The target is a DUF2969 domain-containing protein from Carnobacteriaceae. Its site combines a glutamate-rich strand, the neighbouring loops and one face of a helix.

Target sequence: MGKRNKQIEVEINETKKNTADYTELELVVRKKVIGKIMQKADGPISVEFKTGKKRTARSIDEGIQLIIEDYNLHDE

Starting binder, a nanobody: EVQLVESGGGVVQPGGSLRLSCAASGFDLSKSILYWYRQAAGIERELIASIKRNGRADYADSVKGRFTISRDNSENTMYLQMNSLRAEDTGLYYCVKKSVIIDEDGYTANVWGQGTLVTVSS

Backbone model:
Amino acid sequence: MGKRNKQIEVEINETKKNTADYTELELVVRKKVIGKIMQKADGPISVEFKTGKKRTARSIDEGIQLIIEDYNLHDE
Amino acid sequence: EVQLVESGGGVVQPGGSLRLSCAASGFDLSKSILYWYRQAAGIERELIASIKRNGRADYADSVKGRFTISRDNSENTMYLQMNSLRAEDTGLYYCVKKSVIIDEDGYTANVWGQGTLVTVSS
């Protein structure tokens, strides 16, 4: 039975830097980090792309989407 | 290949206990954000417990104090210990890995197991 050939999993993992009031997530494809999301407490959500470029996001989910869209555009 | 397989469901009386297992394969669950969800008939899936990399757990109010999420990284397995079970705890219990699946149809949130049935009846 063959796998679906076109599926890509983007893993969403916490890093060792996470604490009670600091969230840091890495998005990982094929064992490579493609971006990070960071938030202190309930403060601004920061997104770091693979290129090192940064911006803010309105939610963790938006941050995830932004990183995935950036990956699709630049990972050739 | 990423897979999650739940087991340990069954029929118990109110006040009883069950321990659910979620065997993971194809990934290292020690780095993942993991959840237990449940679904009673005719109701949307309910997030009931989560566990983070550092072992910190969060629970829905409906199960707090009665349920304990844990994981055994050496066995690549997550658990849900359910004590003081009530009739309203009846449902399908799913283990869930935080991720995004991209395929030809779009984005799918999370990887889900198939579920294990818990029935609490007097």

Numbering runs sequentially along each chain rather than by an antibody scheme. All structures and outcomes here come from computation, not measurement. Each candidate is made from, and compared with, the best design so far, called the parent sequence.

Problem: Binder A109, in CDR3, has no steady contact with the target. Does A109W give the target a stronger predicted partner?

Solution: Yes, a stronger one in the model, and A109W is carried forward. W109 rests against D61 and I64 of the target helix, probably covering surface that alanine is too small to reach.

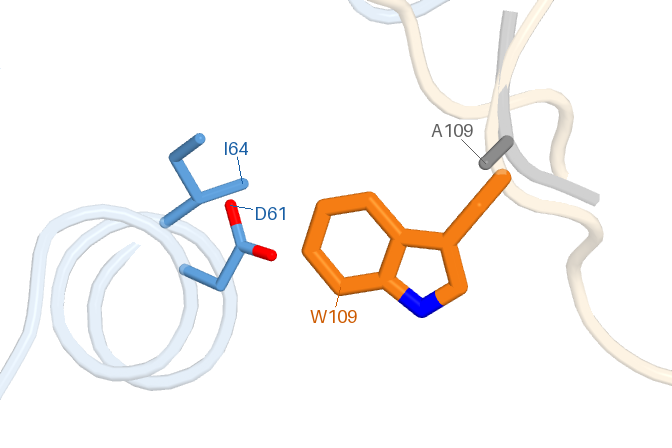
A109W beside target D61 and I64, with the old side chain gray, the new one orange and target residues blue. Throughout, dashed lines are the polar contacts of just the one model drawn; a bond that most other predictions lack is treated as absent in the text.

Problem: In CDR3, V100 pairs its backbone with target V10 and touches target I68, while W109 meets target D61 and I64. Is V100W/W109Y an upgrade?

Solution: No, a large predicted downgrade. The model cannot place this binder reliably. Tryptophan may be too bulky at position 100, but either mutation could be responsible.

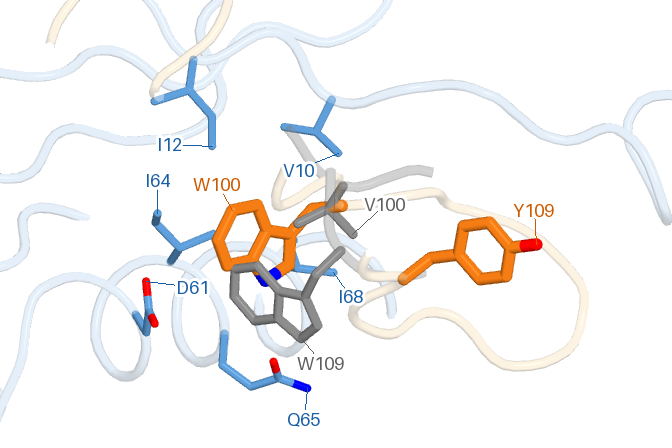
V100W/W109Y with target V10, D61, I64 and I68.

Problem: R53, in CDR2, hydrogen-bonds with target E14 and lies against it and target K16. Does R53K lose or gain predicted affinity?

Solution: Neither, and the parent sequence stays. Lysine keeps the packing and its own backbone's bond to target E14, suggesting that arginine's additional contacts contribute little.

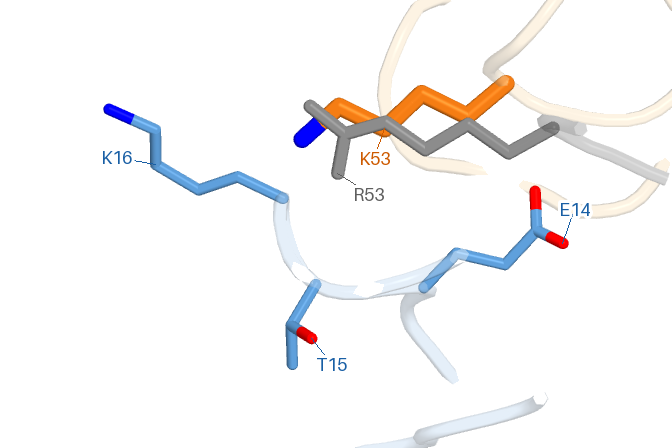
R53K with target E14, T15 and K16.

Problem: I102, in CDR3, pairs its backbone with target I8 and nestles against target V10 and I68. Is the I102Y candidate expected to bind less or more avidly?

Solution: Less avidly, by prediction. Y102 keeps the backbone bond and touches target I8, I68 and N72, but leaves V10. Binder S99 also loses its hydrogen bond to target E9, so the ring may shift the loop.

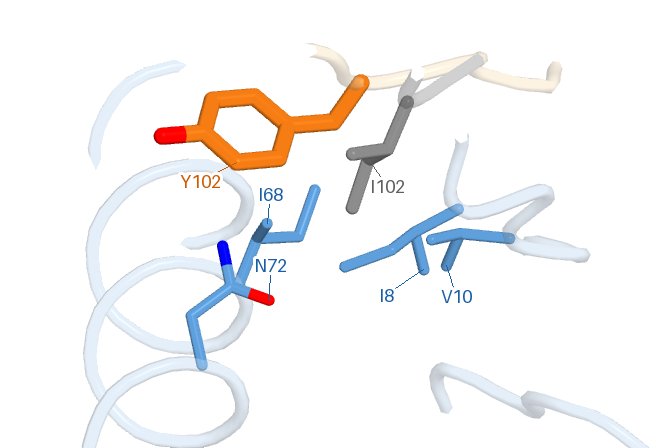
I102Y with target I8, V10, I68 and N72.

Problem: K31, in CDR1, touches target N13 and pairs its backbone with target E14; I102 sits against target V10 and I68. Does K31R/I102H make a stronger predicted partner?

Solution: No, a weaker one in the model. R31 adds a salt bridge to target E26, and H102 trades its hydrophobic packing for a hydrogen bond to target N72. As with tyrosine, a ring may fit poorly at 102, though this pair does not isolate it.

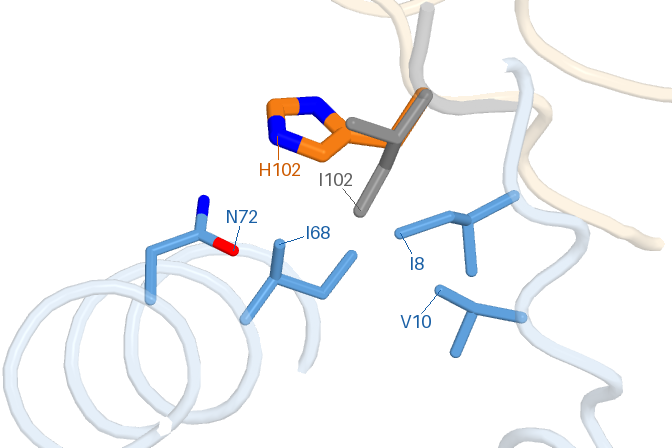
I102H with target I8, V10, I68 and N72.

Problem: In CDR3, S99 hydrogen-bonds to target E9, and D103 leans on target Q7. Is S99Y/D103T an upgrade?

Solution: No, a steep computed downgrade. Y99 still bonds to target E9 and lies against it, while T103 only grazes target K6 and Q7. Binder K97 and I101 both lose contact with target E9, which suggests that tyrosine crowds its neighbours out.

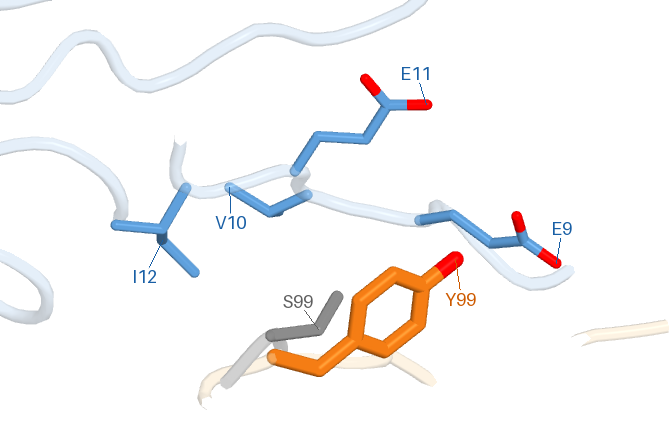
S99Y with target E9, V10, E11 and I12.

Problem: In CDR3, E104 forms a salt bridge with target R4, and Y107 brushes target Q65. Does E104A/Y107R lose or gain modelled affinity?

Solution: Neither gain nor loss is predicted. A104 has no steady contact, and R107 only skims the target helix. The lost salt bridge seems dispensable.

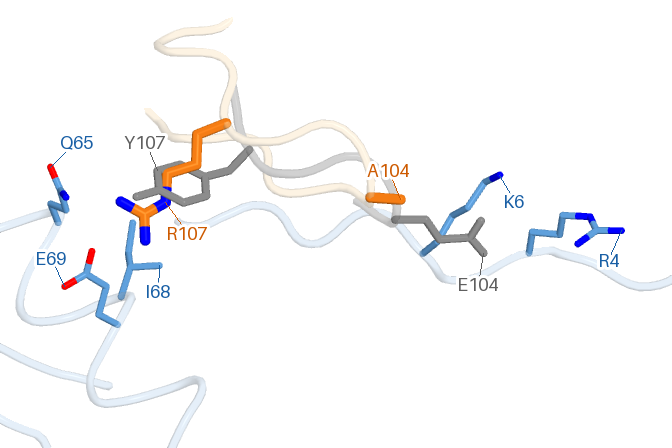
E104A/Y107R with target R4, Q65, I68 and E69.

Problem: Binder I102 contacts target V10 and I68, and binder E104 pairs with target R4. Is I102Q/E104Y predicted to bind less or more avidly?

Solution: About equally avidly in the model, so the parent sequence stays. Q102 keeps the backbone bond and hydrogen-bonds to target N72; Y104 hardly reaches the target. Histidine makes the same bonds yet fares worse, so glutamine's flexibility may matter, although the accompanying mutations differ.

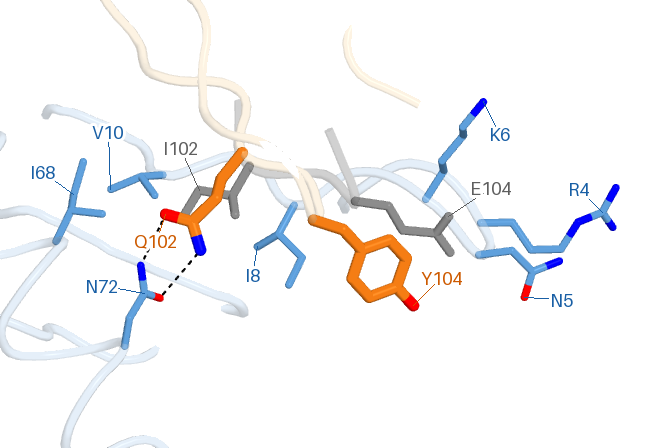
I102Q/E104Y with target R4, I8, V10, I68 and N72.

Problem: I33, in CDR1, rests on target E14, and K97, in CDR3, forms a salt bridge with target E9. Does I33H/K97Y offer a stronger modelled partner?

Solution: No, a far weaker one is predicted. No reliable arrangement of the complex emerges, so the contacts cannot explain the loss or assign it to either mutation.

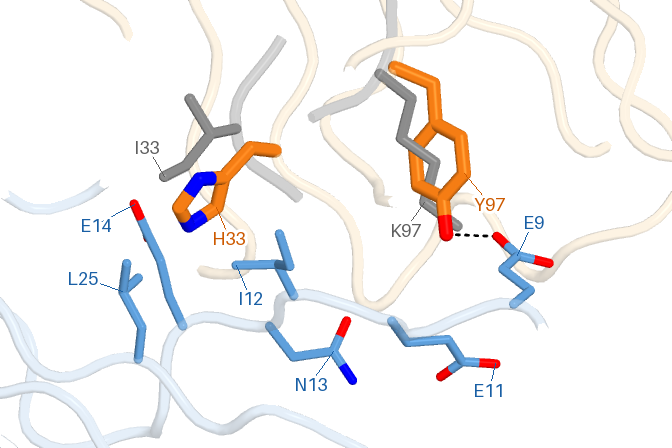
I33H/K97Y with target E9, E11, E14 and L25.

Problem: Binder S99 hydrogen-bonds to target E9, and nearby I101 lies across target Q7 and E9. Is S99Y/I101F an upgrade?

Solution: No, a severe predicted downgrade, with the binder's placement left uncertain. Two aromatic rings on the same side of the CDR3 strand may overfill the space around target E9.

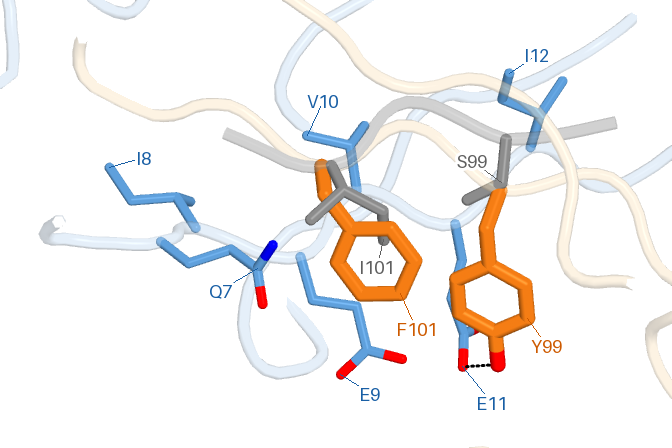
S99Y/I101F with target Q7 through I12.

Problem: K52, in CDR2, touches target E14, while binder E104 bridges to target R4. Does K52R/E104D lose or gain predicted affinity?

Solution: It gains predicted affinity, and both mutations join the parent sequence. R52 adds a salt bridge with target E14 and a hydrogen bond to target T23. D104 exchanges the old bridge for a bond to the backbone of target N5. Arginine's broad charged tip, able to engage two partners, plausibly helps, but neither mutation is tested alone.

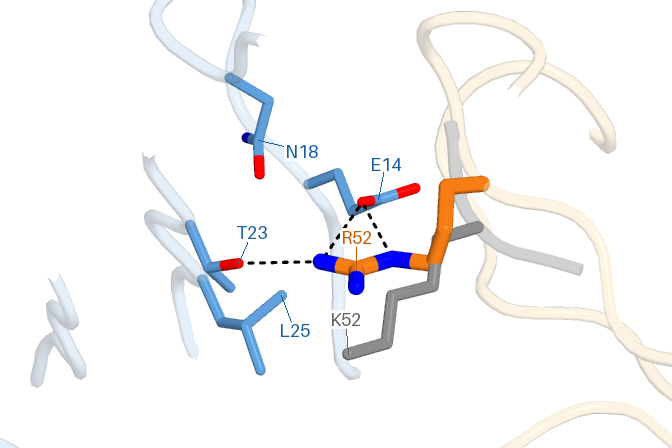
K52R with target E14, N18, T23 and L25.

Problem: S32, in CDR1, only skirts target I12, N13 and E14. Binder S99 hydrogen-bonds to target E9 and the backbone of target V10. Is S32K/S99A expected to bind less or more avidly?

Solution: More avidly, the model says, and both mutations are kept. K32 forms a salt bridge with target E11 and a hydrogen bond to target N13, while A99 tucks against target E9. Lysine's reach and charge probably suit this acidic strand, and serine's hydroxyl appears unnecessary at 99. The credit belongs to the pair.

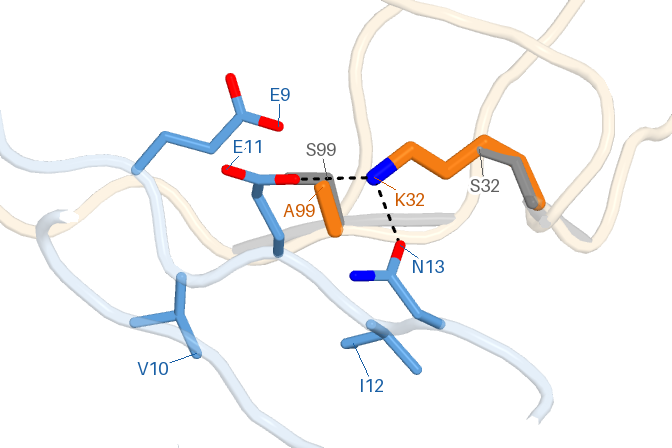
S32K/S99A with target E9, E11 and N13.

Problem: Binder I102 shares a backbone hydrogen bond with target I8, and D103 lightly touches target K6 and Q7. Does I102P/D103Y make a stronger predicted partner?

Solution: No, a weaker one by computation. Y103 reaches target R4, but P102 loses the backbone bond and close packing. Proline has no amide hydrogen to donate, which likely disrupts the strand pairing.

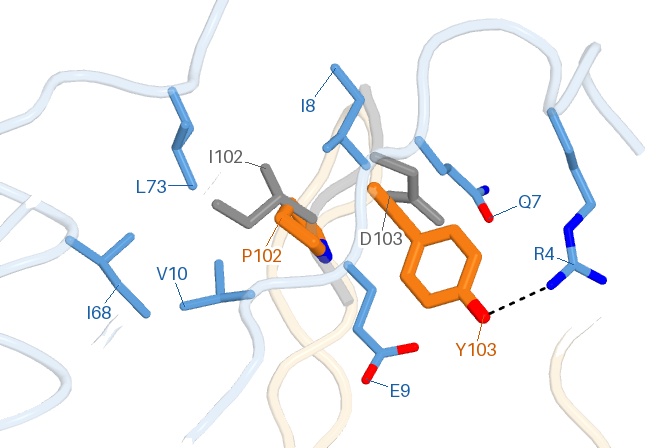
I102P/D103Y with target R4, Q7, I8, V10 and I68.

Problem: Binder K31 contacts target N13 and the backbone of target E14, while K97 bridges to target E9. Is K31Y/K97R an upgrade?

Solution: No, more of a predicted sidegrade, and it is not kept. Both new residues reproduce the old contacts, presumably because position 31 relies on its backbone and arginine can stand in for lysine at 97.

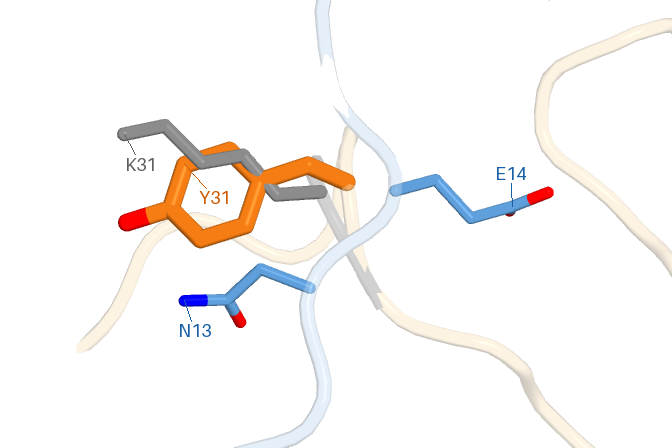
K31Y with target N13 and E14.

Problem: Binder D104 now makes only glancing contact with target N5 and K6. Does D104N lose or gain computed affinity?

Solution: Neither, so D104 stays. N104 merely brushes target K6, consistent with charge mattering little at this edge of the interface.

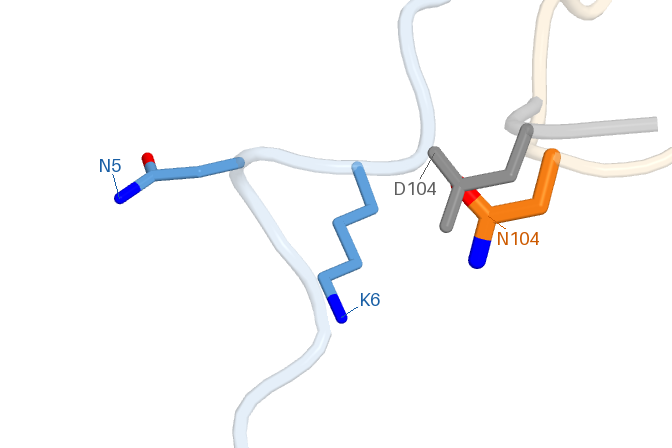
D104N with target N5 and K6.

Problem: Binder V100 pairs with the backbone of target V10 and sits against target V10 and I68; D104 grazes target N5 and K6. Is V100D/D104I modelled to bind less or more avidly?

Solution: Far less avidly in the prediction, with no dependable binding geometry. Position 104 tolerates several other residues, so the likelier cause is aspartate's charge in a hydrophobic patch.

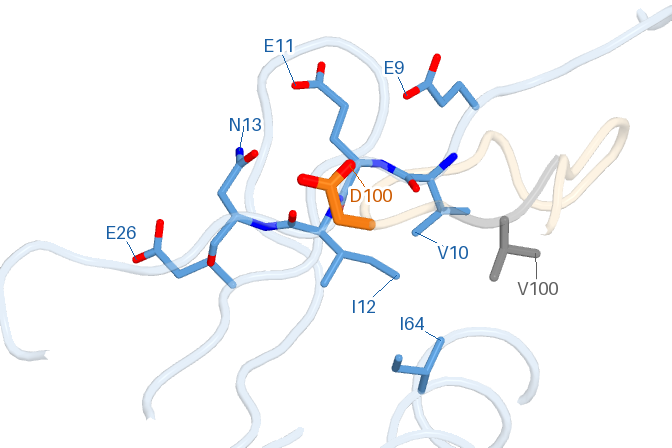
V100D laid onto the parent sequence's pose, with target E9, V10, I12 and I64.

Problem: Binder K31 lies against target N13 and bonds to the backbone of target E14. Does K31R alone give a stronger predicted partner?

Solution: No, an equivalent one in the model, and K31 stays. R31 adds a salt bridge to target E26 and another bond to the backbone of target E14, perhaps too exposed to water to help. This points to I102H as the liability in K31R/I102H, although the parent sequence has since changed.

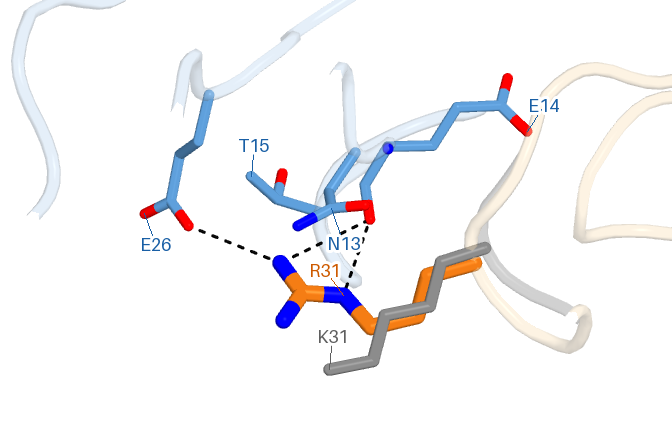
K31R with target N13, E14, T15 and E26.

Problem: Binder K97 and A99 both meet target E9, by a salt bridge and by packing respectively. Is K97H/A99Y an upgrade?

Solution: No, a large downgrade in the model. Y99 bonds to and covers target E9, but H97 has no steady contact and binder I101 loses its hold on that glutamate. The resemblance to S99Y/D103T again suggests crowding by tyrosine.

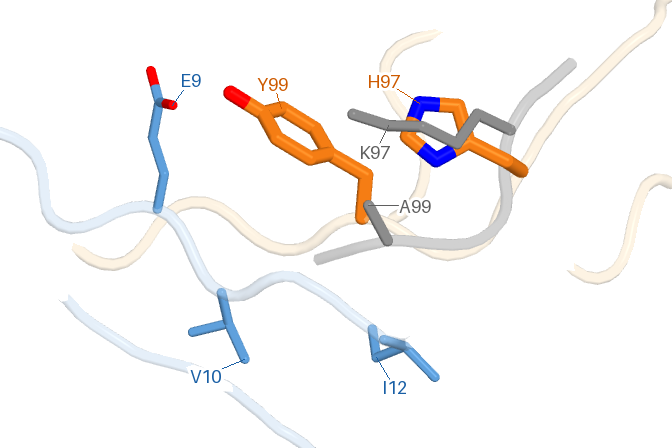
K97H/A99Y with target E9, V10 and I12.

Problem: Binder K97 bridges to target E9, and D103 scarcely meets target K6 and Q7. Does K97Y/D103E lose or gain predicted affinity?

Solution: Neither gain nor loss is computed, and the parent sequence stands. Y97 hydrogen-bonds to and rests against target E9, while E103 touches target Q7. A positive charge at 97 thus seems optional, which casts suspicion on I33H in I33H/K97Y.

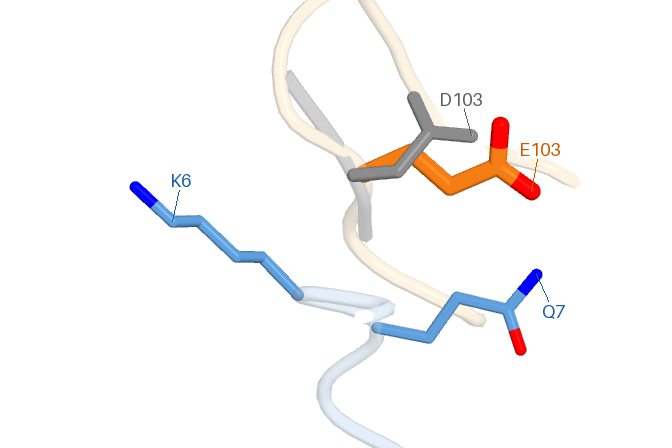
D103E with target K6 and Q7.

The best design overall carries S32K/K52R/S99A/E104D/A109W. It is predicted to bind far better than the starting nanobody, with a confidently modelled interface.

Final sequence: EVQLVESGGGVVQPGGSLRLSCAASGFDLSKKILYWYRQAAGIERELIASIRRNGRADYADSVKGRFTISRDNSENTMYLQMNSLRAEDTGLYYCVKKAVIIDDDGYTWNVWGQGTLVTVSS

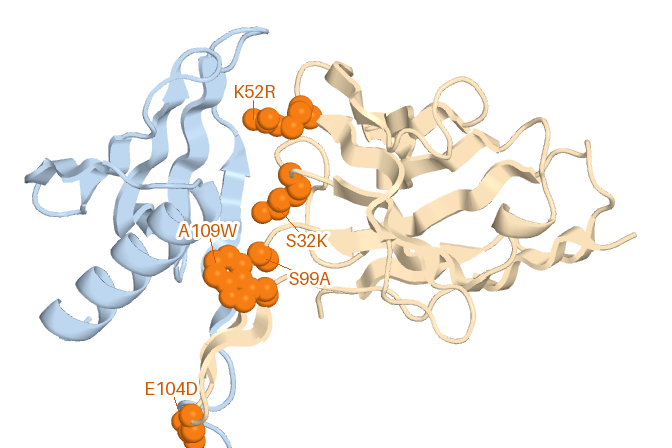
The whole final complex, with the target pale blue, the binder pale orange and side chains that differ from the start as orange spheres.

The predictions favor a binder whose CDR3 runs alongside the target strand, with backbone bonds from positions 100 and 102 to target V10 and I8. Valine and isoleucine at these positions also cover target V10 and I68, although glutamine is tolerated at 102 in one pairing. A small residue at 99 leaves room for binder K97 and I101 around target E9. Tryptophan at 109 extends the interface over target D61 and I64, the only gain traced to a single mutation.

In CDR1 and CDR2, the predictions favor long, positive side chains facing glutamates: K32 toward target E11 and R52 toward target E14, each introduced as half of a pair. Binder I33 and an arginine or lysine at 53 complete the packing around target E14. Binder positions 31 and 104 accept varied chemistry, and an extra salt bridge does not always help.

The mutations to avoid, mostly inferred from pairs, are tyrosine at 99, a bulky or charged residue at 100, an aromatic ring or proline at 102, and possibly histidine at 33.